# Designing a minibinder for a Caenorhabditis SKP1 protein

The target is an SKP1 component POZ domain-containing protein from Caenorhabditis.

Target sequence: MSSEKVYKVETSDKQVFEMNLEDISQSITLSEQVDYLEDRHPHLLLQPIQIPNVNGEIMQLVVKWCYFSRVDCPNTSRWCADFLKILTKNELNGFISAADELIIPSIIHETKYEMMRRVESMTPGLIQSCLEIPGTSGSNGGPNKPKIVVKYRRK

Starting binder: EEEENEEELQEFLSQFTSIFARIAERFRRFRRPRRPSFFRFSYESLLASIIEFLQALLAYLRERRRR

This is the structural model for those sequences.
Amino acid sequence: MSSEKVYKVETSDKQVFEMNLEDISQSITLSEQVDYLEDRHPHLLLQPIQIPNVNGEIMQLVVKWCYFSRVDCPNTSRWCADFLKILTKNELNGFISAADELIIPSIIHETKYEMMRRVESMTPGLIQSCLEIPGTSGSNGGPNKPKIVVKYRRK
Amino acid sequence: EEEENEEELQEFLSQFTSIFARIAERFRRFRRPRRPSFFRFSYESLLASIIEFLQALLAYLRERRRR
């Protein structure tokens, strides 16, 4: 039998999700709430932790992210990119808002690369053109000057 | 290439710039006594880099339109 503790989290529309400590640890907000309650009011953890600014539809995405972004190592970056790629603009907005509410840095970090991907898809070459404006960093002036877009991607 | 794509891109950039600006402002005002200062600096730097990227593209598009 697993001895892993499971925490319940309740969304604004009253949907309940289960998260283990590893999932919780990806959220600074939830980690601090769990730490506080376990230290000061442990019997309150018998009830779901309230997250009033996140609905269940978006929370389903968050829980999936917290689990799969940590278990698919070393391919975590690819899974994260594929996960973000399929979100509609409205879903992505909600996902980012939830990442802000729950302070999940991995989501914010990966959304930078998704923004770059969507810009490149809408207008190919724009990022490259913008970065090649005179007065760029100390790598300017070299023959075969490196193109920047890909090297911002984390492995 | 097409003006429709450029308008869509400008709306996209403007919308997400606003979103991340609000996130950064909210985080700056929010105090976290248990958070190490390294994390706070790193997260604020991440948000700033996203905003700077989006704003640079917006400025570039607006300048390109004047020409």

All structures and binding effects described here are computed predictions, not laboratory measurements.

## Round 1

Might the starting binder, our first template, be expected to bind more poorly with R34->N, Y43->R, L46->W and Y60->R?

Result: Yes, much poorer binding is expected. Binder Y43 lies against target I103, P105 and I108, whereas R43 finds no lasting partner. R60 leaves the patch around target L126 for a salt bridge with target E120, and the binder shifts. Losing aromatic packing plausibly outweighs W46's new backbone hydrogen bond to target P105. The template stays.

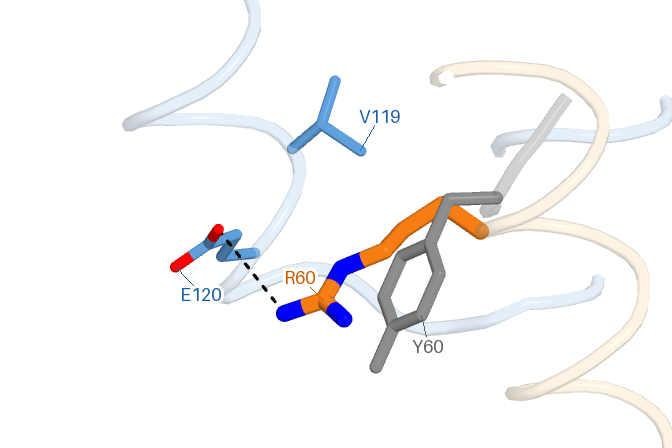
Y60->R near target V119 and E120, with the old binder overlaid on the new pose, the old side chain gray, the new orange and target residues blue. Each close-up shows one of several predicted models, with close polar atoms joined by dashes; the text goes by what most predictions agree on, which may be fewer bonds.

## Round 2

Will L9->I and F12->Y let the binder engage the target more strongly?

Result: No, far less strongly, as modelled. I9 trades target V119 for T123, while Y12 leaves target M115 and R118 for K89 as the binder moves. Tyrosine's hydroxyl may suit this largely greasy site poorly, though the pair does not isolate it. Neither change is kept.

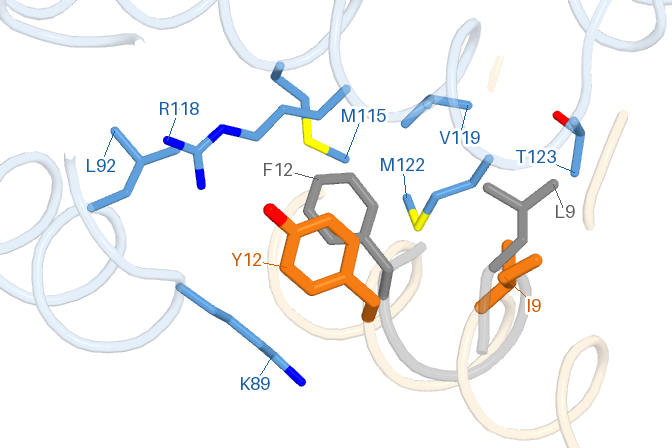
F12->Y and L9->I with target K89, M115, R118, V119, M122 and T123.

## Round 3

For binding, is the variant with R34->A and R35->G an upgrade or a downgrade?

Result: Neither; a sideways move is predicted. Binder R34 only grazes the target to begin with, but G35 gives up packing on target I28 and a salt bridge with target E32. These loop contacts seem dispensable, perhaps because water competes for the charges. The template is unchanged.

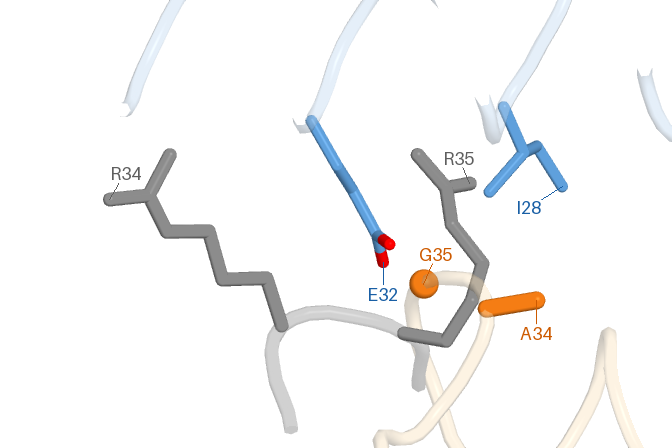
R34->A and R35->G near target I28 and E32, with the old binder overlaid on the new pose.

## Round 4

Does the binder bind the target better with F27->I and L61->V?

Result: No, predicted binding is worse. In the binder's first helix, I27 loses the ring's contact with target I103. In the second, V61 no longer reaches target L126. The smaller side chains may leave gaps that encourage the accompanying shift in pose. Both are dropped.

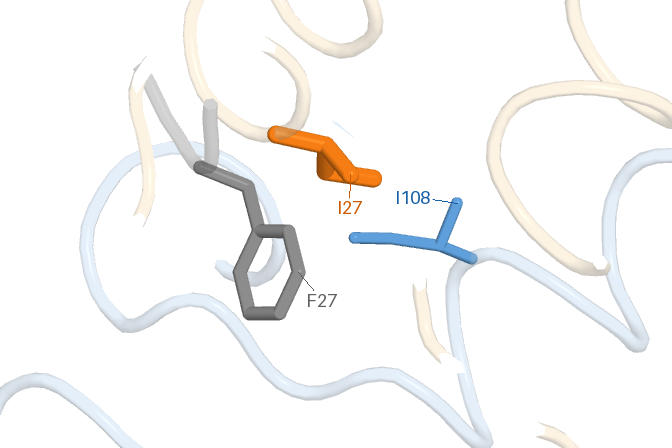
F27->I near target I108, with the old binder overlaid on the new pose.

## Round 5

Are F12->L, L13->I, S49->W and F53->L expected to increase affinity?

Result: No; a decrease is expected. Binder F12 and F53 both touch target M115, and neither leucine does. W49 replaces a hydrogen bond to target K112 with packing, and I13 settles against target V119. These gains apparently cannot cover the losses, so the template stands.

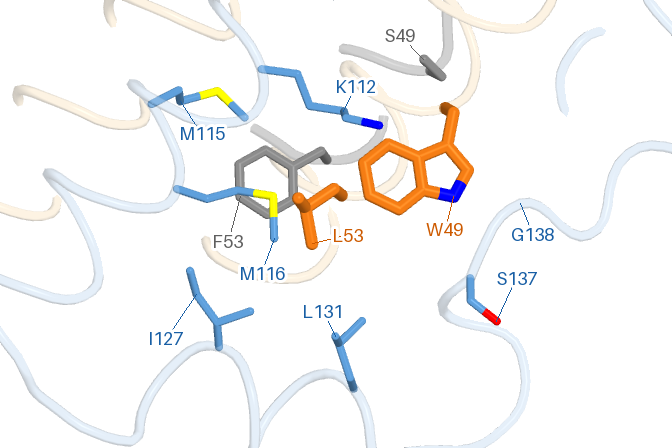
F53->L and S49->W with target K112, M115, M116 and I127.

## Round 6

Might the variant with F30->R and F53->L be expected to bind more poorly?

Result: No; binding should be similar in the model. Binder F30 has no stable partner, while R30 pairs with target E32 and rests on target I103. L53 keeps target M116 but loses M115 and I127. A gain and a loss may cancel, and the pair is not adopted.

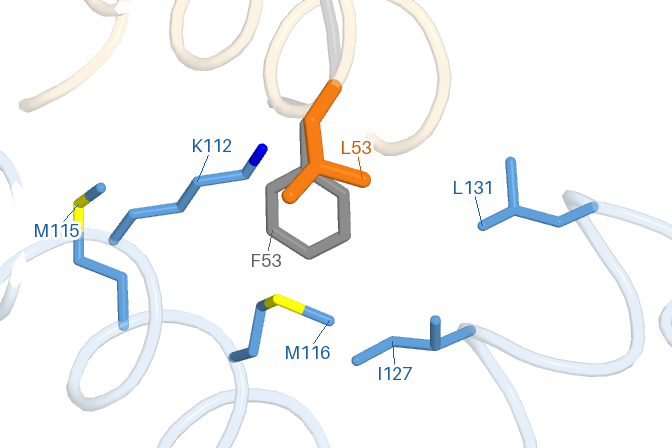
F53->L with target M115, M116 and I127.

## Round 7

Will L61->P and R64->Q let the binder engage the target more strongly?

Result: No, far weaker engagement is predicted. Both positions lose touch with target L126, and the binder repositions. Proline lacks the backbone hydrogen that a helix needs, so it probably distorts the end of the second helix. The changes are discarded.

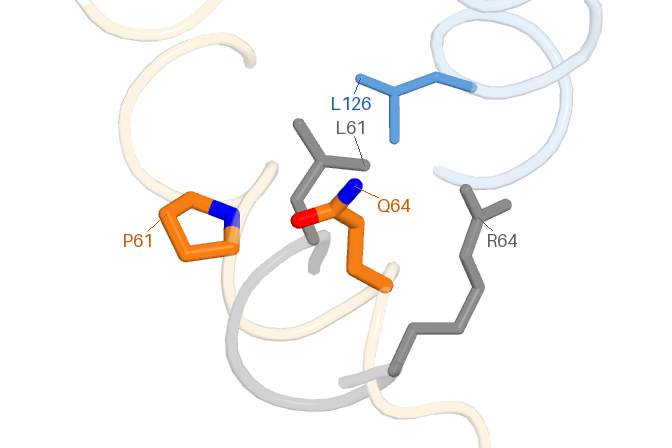
L61->P and R64->Q beside target L126.

## Round 8

Is the variant with I23->K, R32->H, R35->I and F39->M an upgrade or a downgrade for binding?

Result: A predicted downgrade. Binder K23 lies against target I96 and D100 without forming a salt bridge. In the binder's loop, H32 and I35 touch target E32, but the salt bridge there disappears, and M39 loses target I28 and P105. Binder R26 also loses its hydrogen bond to target D100. No single cause stands out, and the template stays.

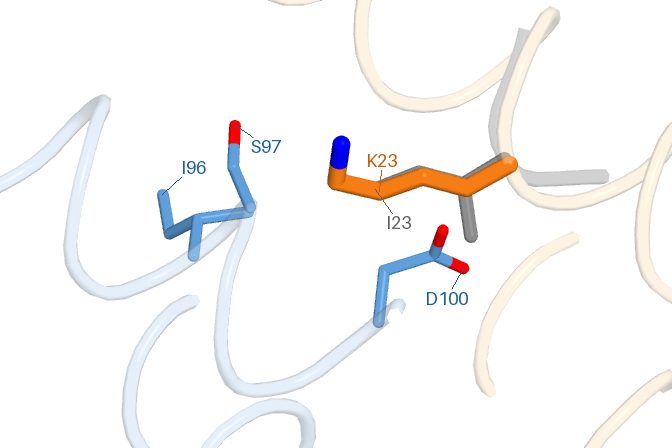
I23->K with target I96, S97 and D100.

## Round 9

Does the binder bind the target better with F30->R and S42->E?

Result: Yes, predicted binding is better. Binder R30 again turns an idle position into a salt bridge with target E32 and packing on target I103, while E42 just brushes target Y152. Arginine seems suited to this acidic edge, although round 6 shows no net gain with it and E42 may contribute. Both changes enter the template.

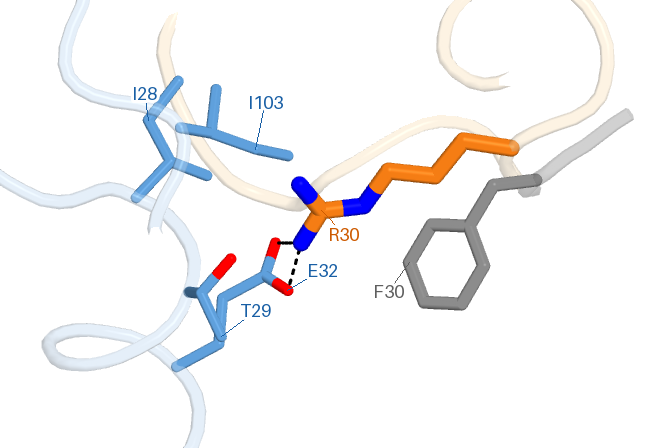
F30->R with target I28, T29, E32 and I103.

## Round 10

Are I19->L, F39->R, R40->K and Y60->K expected to increase affinity?

Result: Yes, an increase is expected. Binder L19 sits against target N93 and I96, which I19 only skims in the template. K60 retains target L126 and C130, R39 gives up target I28 and P105, and position 40 still lacks a steady partner. Leucine's shape and preference for helices may help, but the credit cannot be divided. All four join the template.

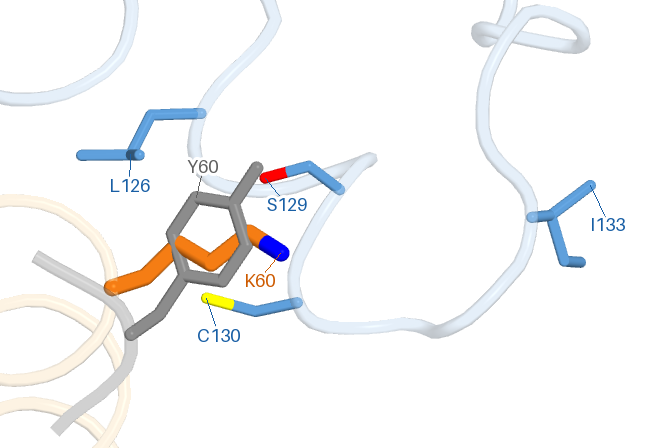
Y60->K with target L126, S129, C130 and I133.

## Round 11

Might the variant with N5->I and I23->L be expected to bind more poorly?

Result: Yes, much poorer binding is expected. Binder I5 gains packing on target M122 and T123, but L23 leaves target D100. In the altered pose, binder L9 loses target V119 and M122. Either a competing greasy contact or the new shape at position 23 could pull the helix out of place. Neither is kept.

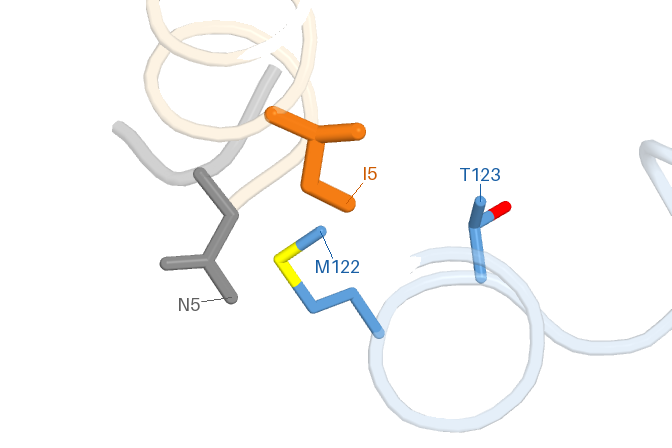
N5->I near target M122 and T123, with the old binder overlaid on the new pose.

## Round 12

Will L9->I and F53->L let the binder engage the target more strongly?

Result: No, about as strongly, by prediction. I9 exchanges target V119 for T123, and L53 exchanges target I127 for K112. Both stay hydrophobic and in contact, which may explain the tolerance. This casts suspicion on F12->Y in round 2, although that used an earlier template. Neither change is adopted.

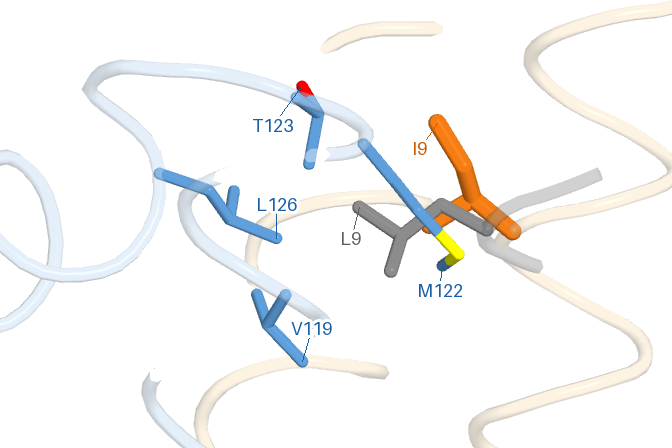
L9->I with target V119, M122, T123 and L126.

## Round 13

For binding, is the variant with E8->A, E11->R, I23->E and L47->T an upgrade or a downgrade?

Result: A large predicted downgrade. The binder cannot be placed reliably, so its new contacts are unknown. In the template, I23 rests on target D100, and a glutamate there would plausibly be repelled. The other changes may also matter. The template stands.

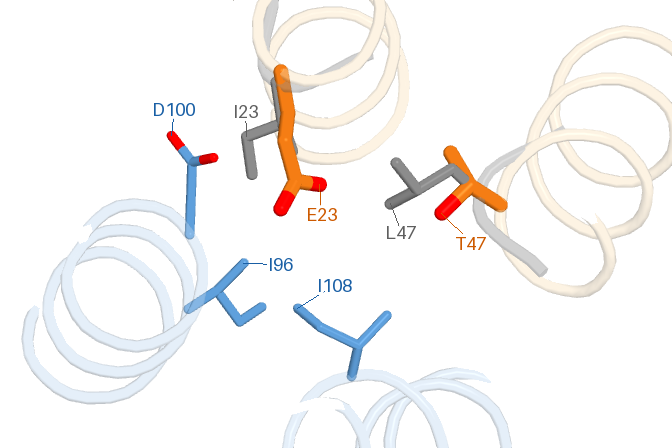
I23->E and L47->T near target I96, D100 and I108, with the variant overlaid on the earlier pose.

## Round 14

Does the binder bind the target better with F20->V and F38->M?

Result: No, computed binding is far worse. Binder F20 spans target I96, I108 and M115, while the short V20 holds none of them. M38 moves from target I28 and I103 to P105, and the whole binder shifts. The rings probably anchor it on these hydrophobic patches, and both remain in the template.

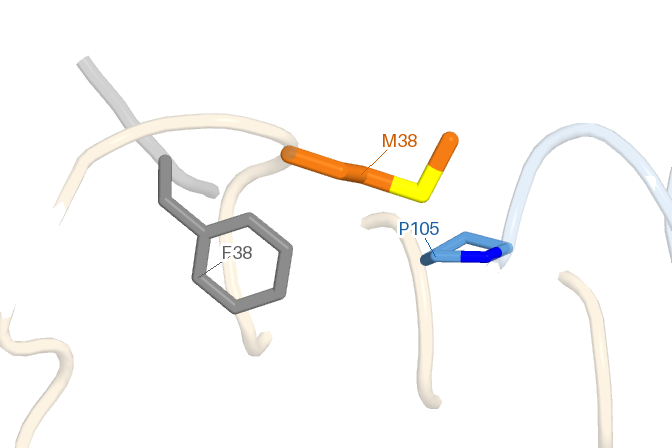
F38->M near target P105, with the old binder overlaid on the new pose.

## Round 15

Are E8->I and R35->S expected to increase affinity?

Result: No; little change is expected. Binder I8 has a looser contact with target M122 than E8 has. S35 loses the salt bridge to target D35 but keeps a backbone hydrogen bond to target E32. As in round 3, this arginine appears optional. The template is retained.

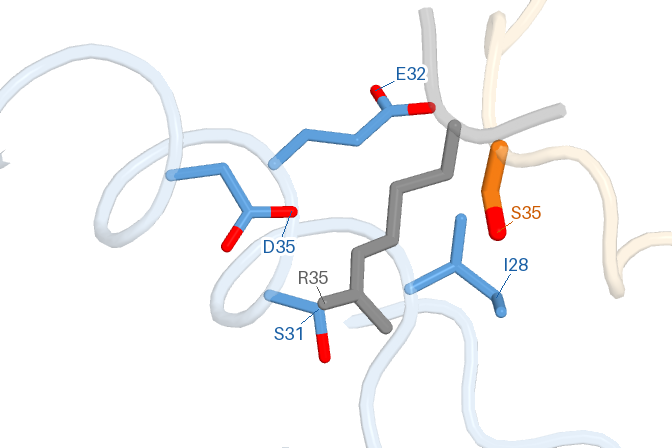
R35->S with target I28, S31, E32 and D35.

## Round 16

Might the variant with F16->Q and L57->N be expected to bind more poorly?

Result: No; similar binding is predicted. Binder Q16 loses much of the ring's packing but keeps target M115 and hydrogen-bonds to target N93. N57 holds only target L126. Binder F53 picks up target M115 and V119, perhaps compensating, yet the contacts do not fully explain such tolerance. The template stays.

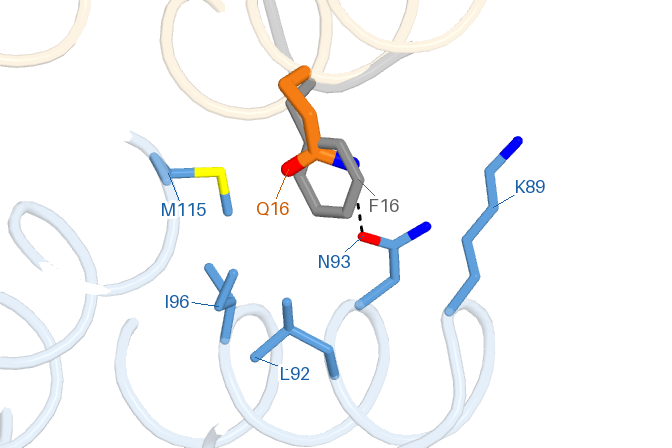
F16->Q with target K89, L92, N93, I96 and M115.

## Round 17

Will L9->F and L19->I let the binder engage the target more strongly?

Result: No, much less strongly in the model. F9 swaps target M122 for T123, I19 loses target N93, and the pose moves. Since earlier templates accommodate I19, the bulky ring is a reasonable suspect, though reversing part of round 10 may also cost something. Both are rejected.

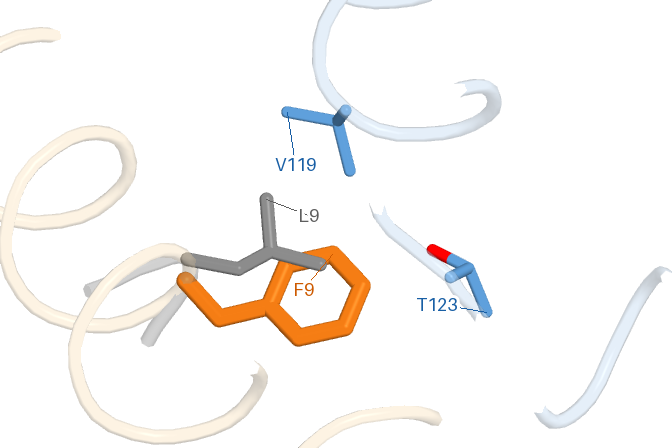
L9->F near target V119 and T123, with the old binder overlaid on the new pose.

## Round 18

Is the variant with L61->W and R64->V an upgrade or a downgrade for binding?

Result: A downgrade is predicted. Binder W61 makes fuller contact with target L126, while V64 loses a faint touch there. Far away, binder R34 and R35 lose their backbone hydrogen bonds to target E32 as other contacts form. These mixed effects offer no clear explanation, and neither change is kept.

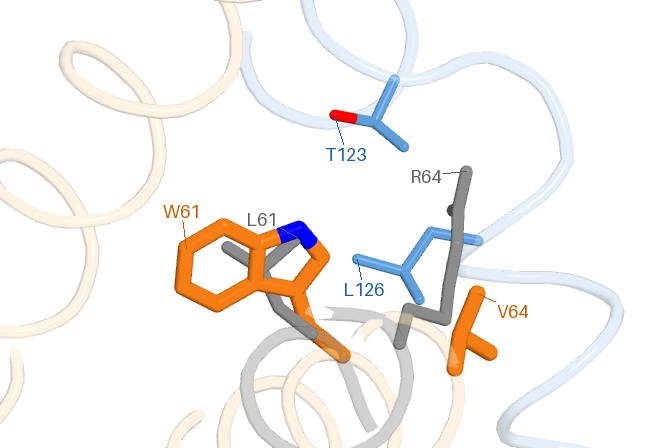
L61->W and R64->V with target T123 and L126.

## What the predictions favor

The best design is the template from round 10, predicted to bind far better than the start. It carries I19->L, F30->R, F39->R, R40->K, S42->E and Y60->K.

Final binder: EEEENEEELQEFLSQFTSLFARIAERFRRRRRPRRPSFRKFEYESLLASIIEFLQALLAKLRERRRR

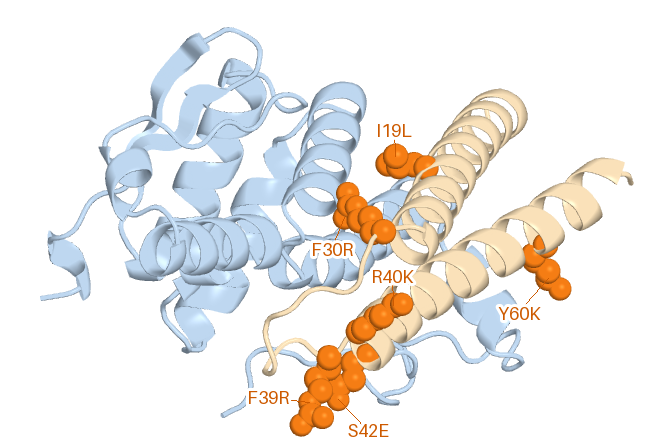
The final complex, with the target pale blue, the binder pale orange and side chains that differ from the start as orange spheres.

The predictions favor two helices covering the target's hydrophobic surface, although changes always come in groups, so individual preferences are inferences. On the binder's first helix, they favor a medium aliphatic residue at 9 and phenylalanine at 12 near target M122, leucine at 19 against target N93 and I96, and phenylalanine at 20 across target I96, I108 and M115. Isoleucine suits position 23, where every replacement tried belongs to a poorer variant.

Aromatic rings at binder 27, 38 and 43 surround target I103. Beside them, arginines at binder 26 and 30 complement an acidic edge, both pairing with target D100 in the final model. Along the second helix, L46, S49, I50, F53, L57 and K60 follow the target from I108 to C130. Binder positions 16, 35, 53 and 57 show some latitude despite their contacts.

The predictions argue against shrinking the rings at binder 20 and 27, placing a charge at 23 or 43, adding a ring at 9 or a hydroxyl at 12, and putting proline in the second helix. Above all, they favor keeping the binder seated as it is: every variant that shifts the pose is predicted to bind more poorly.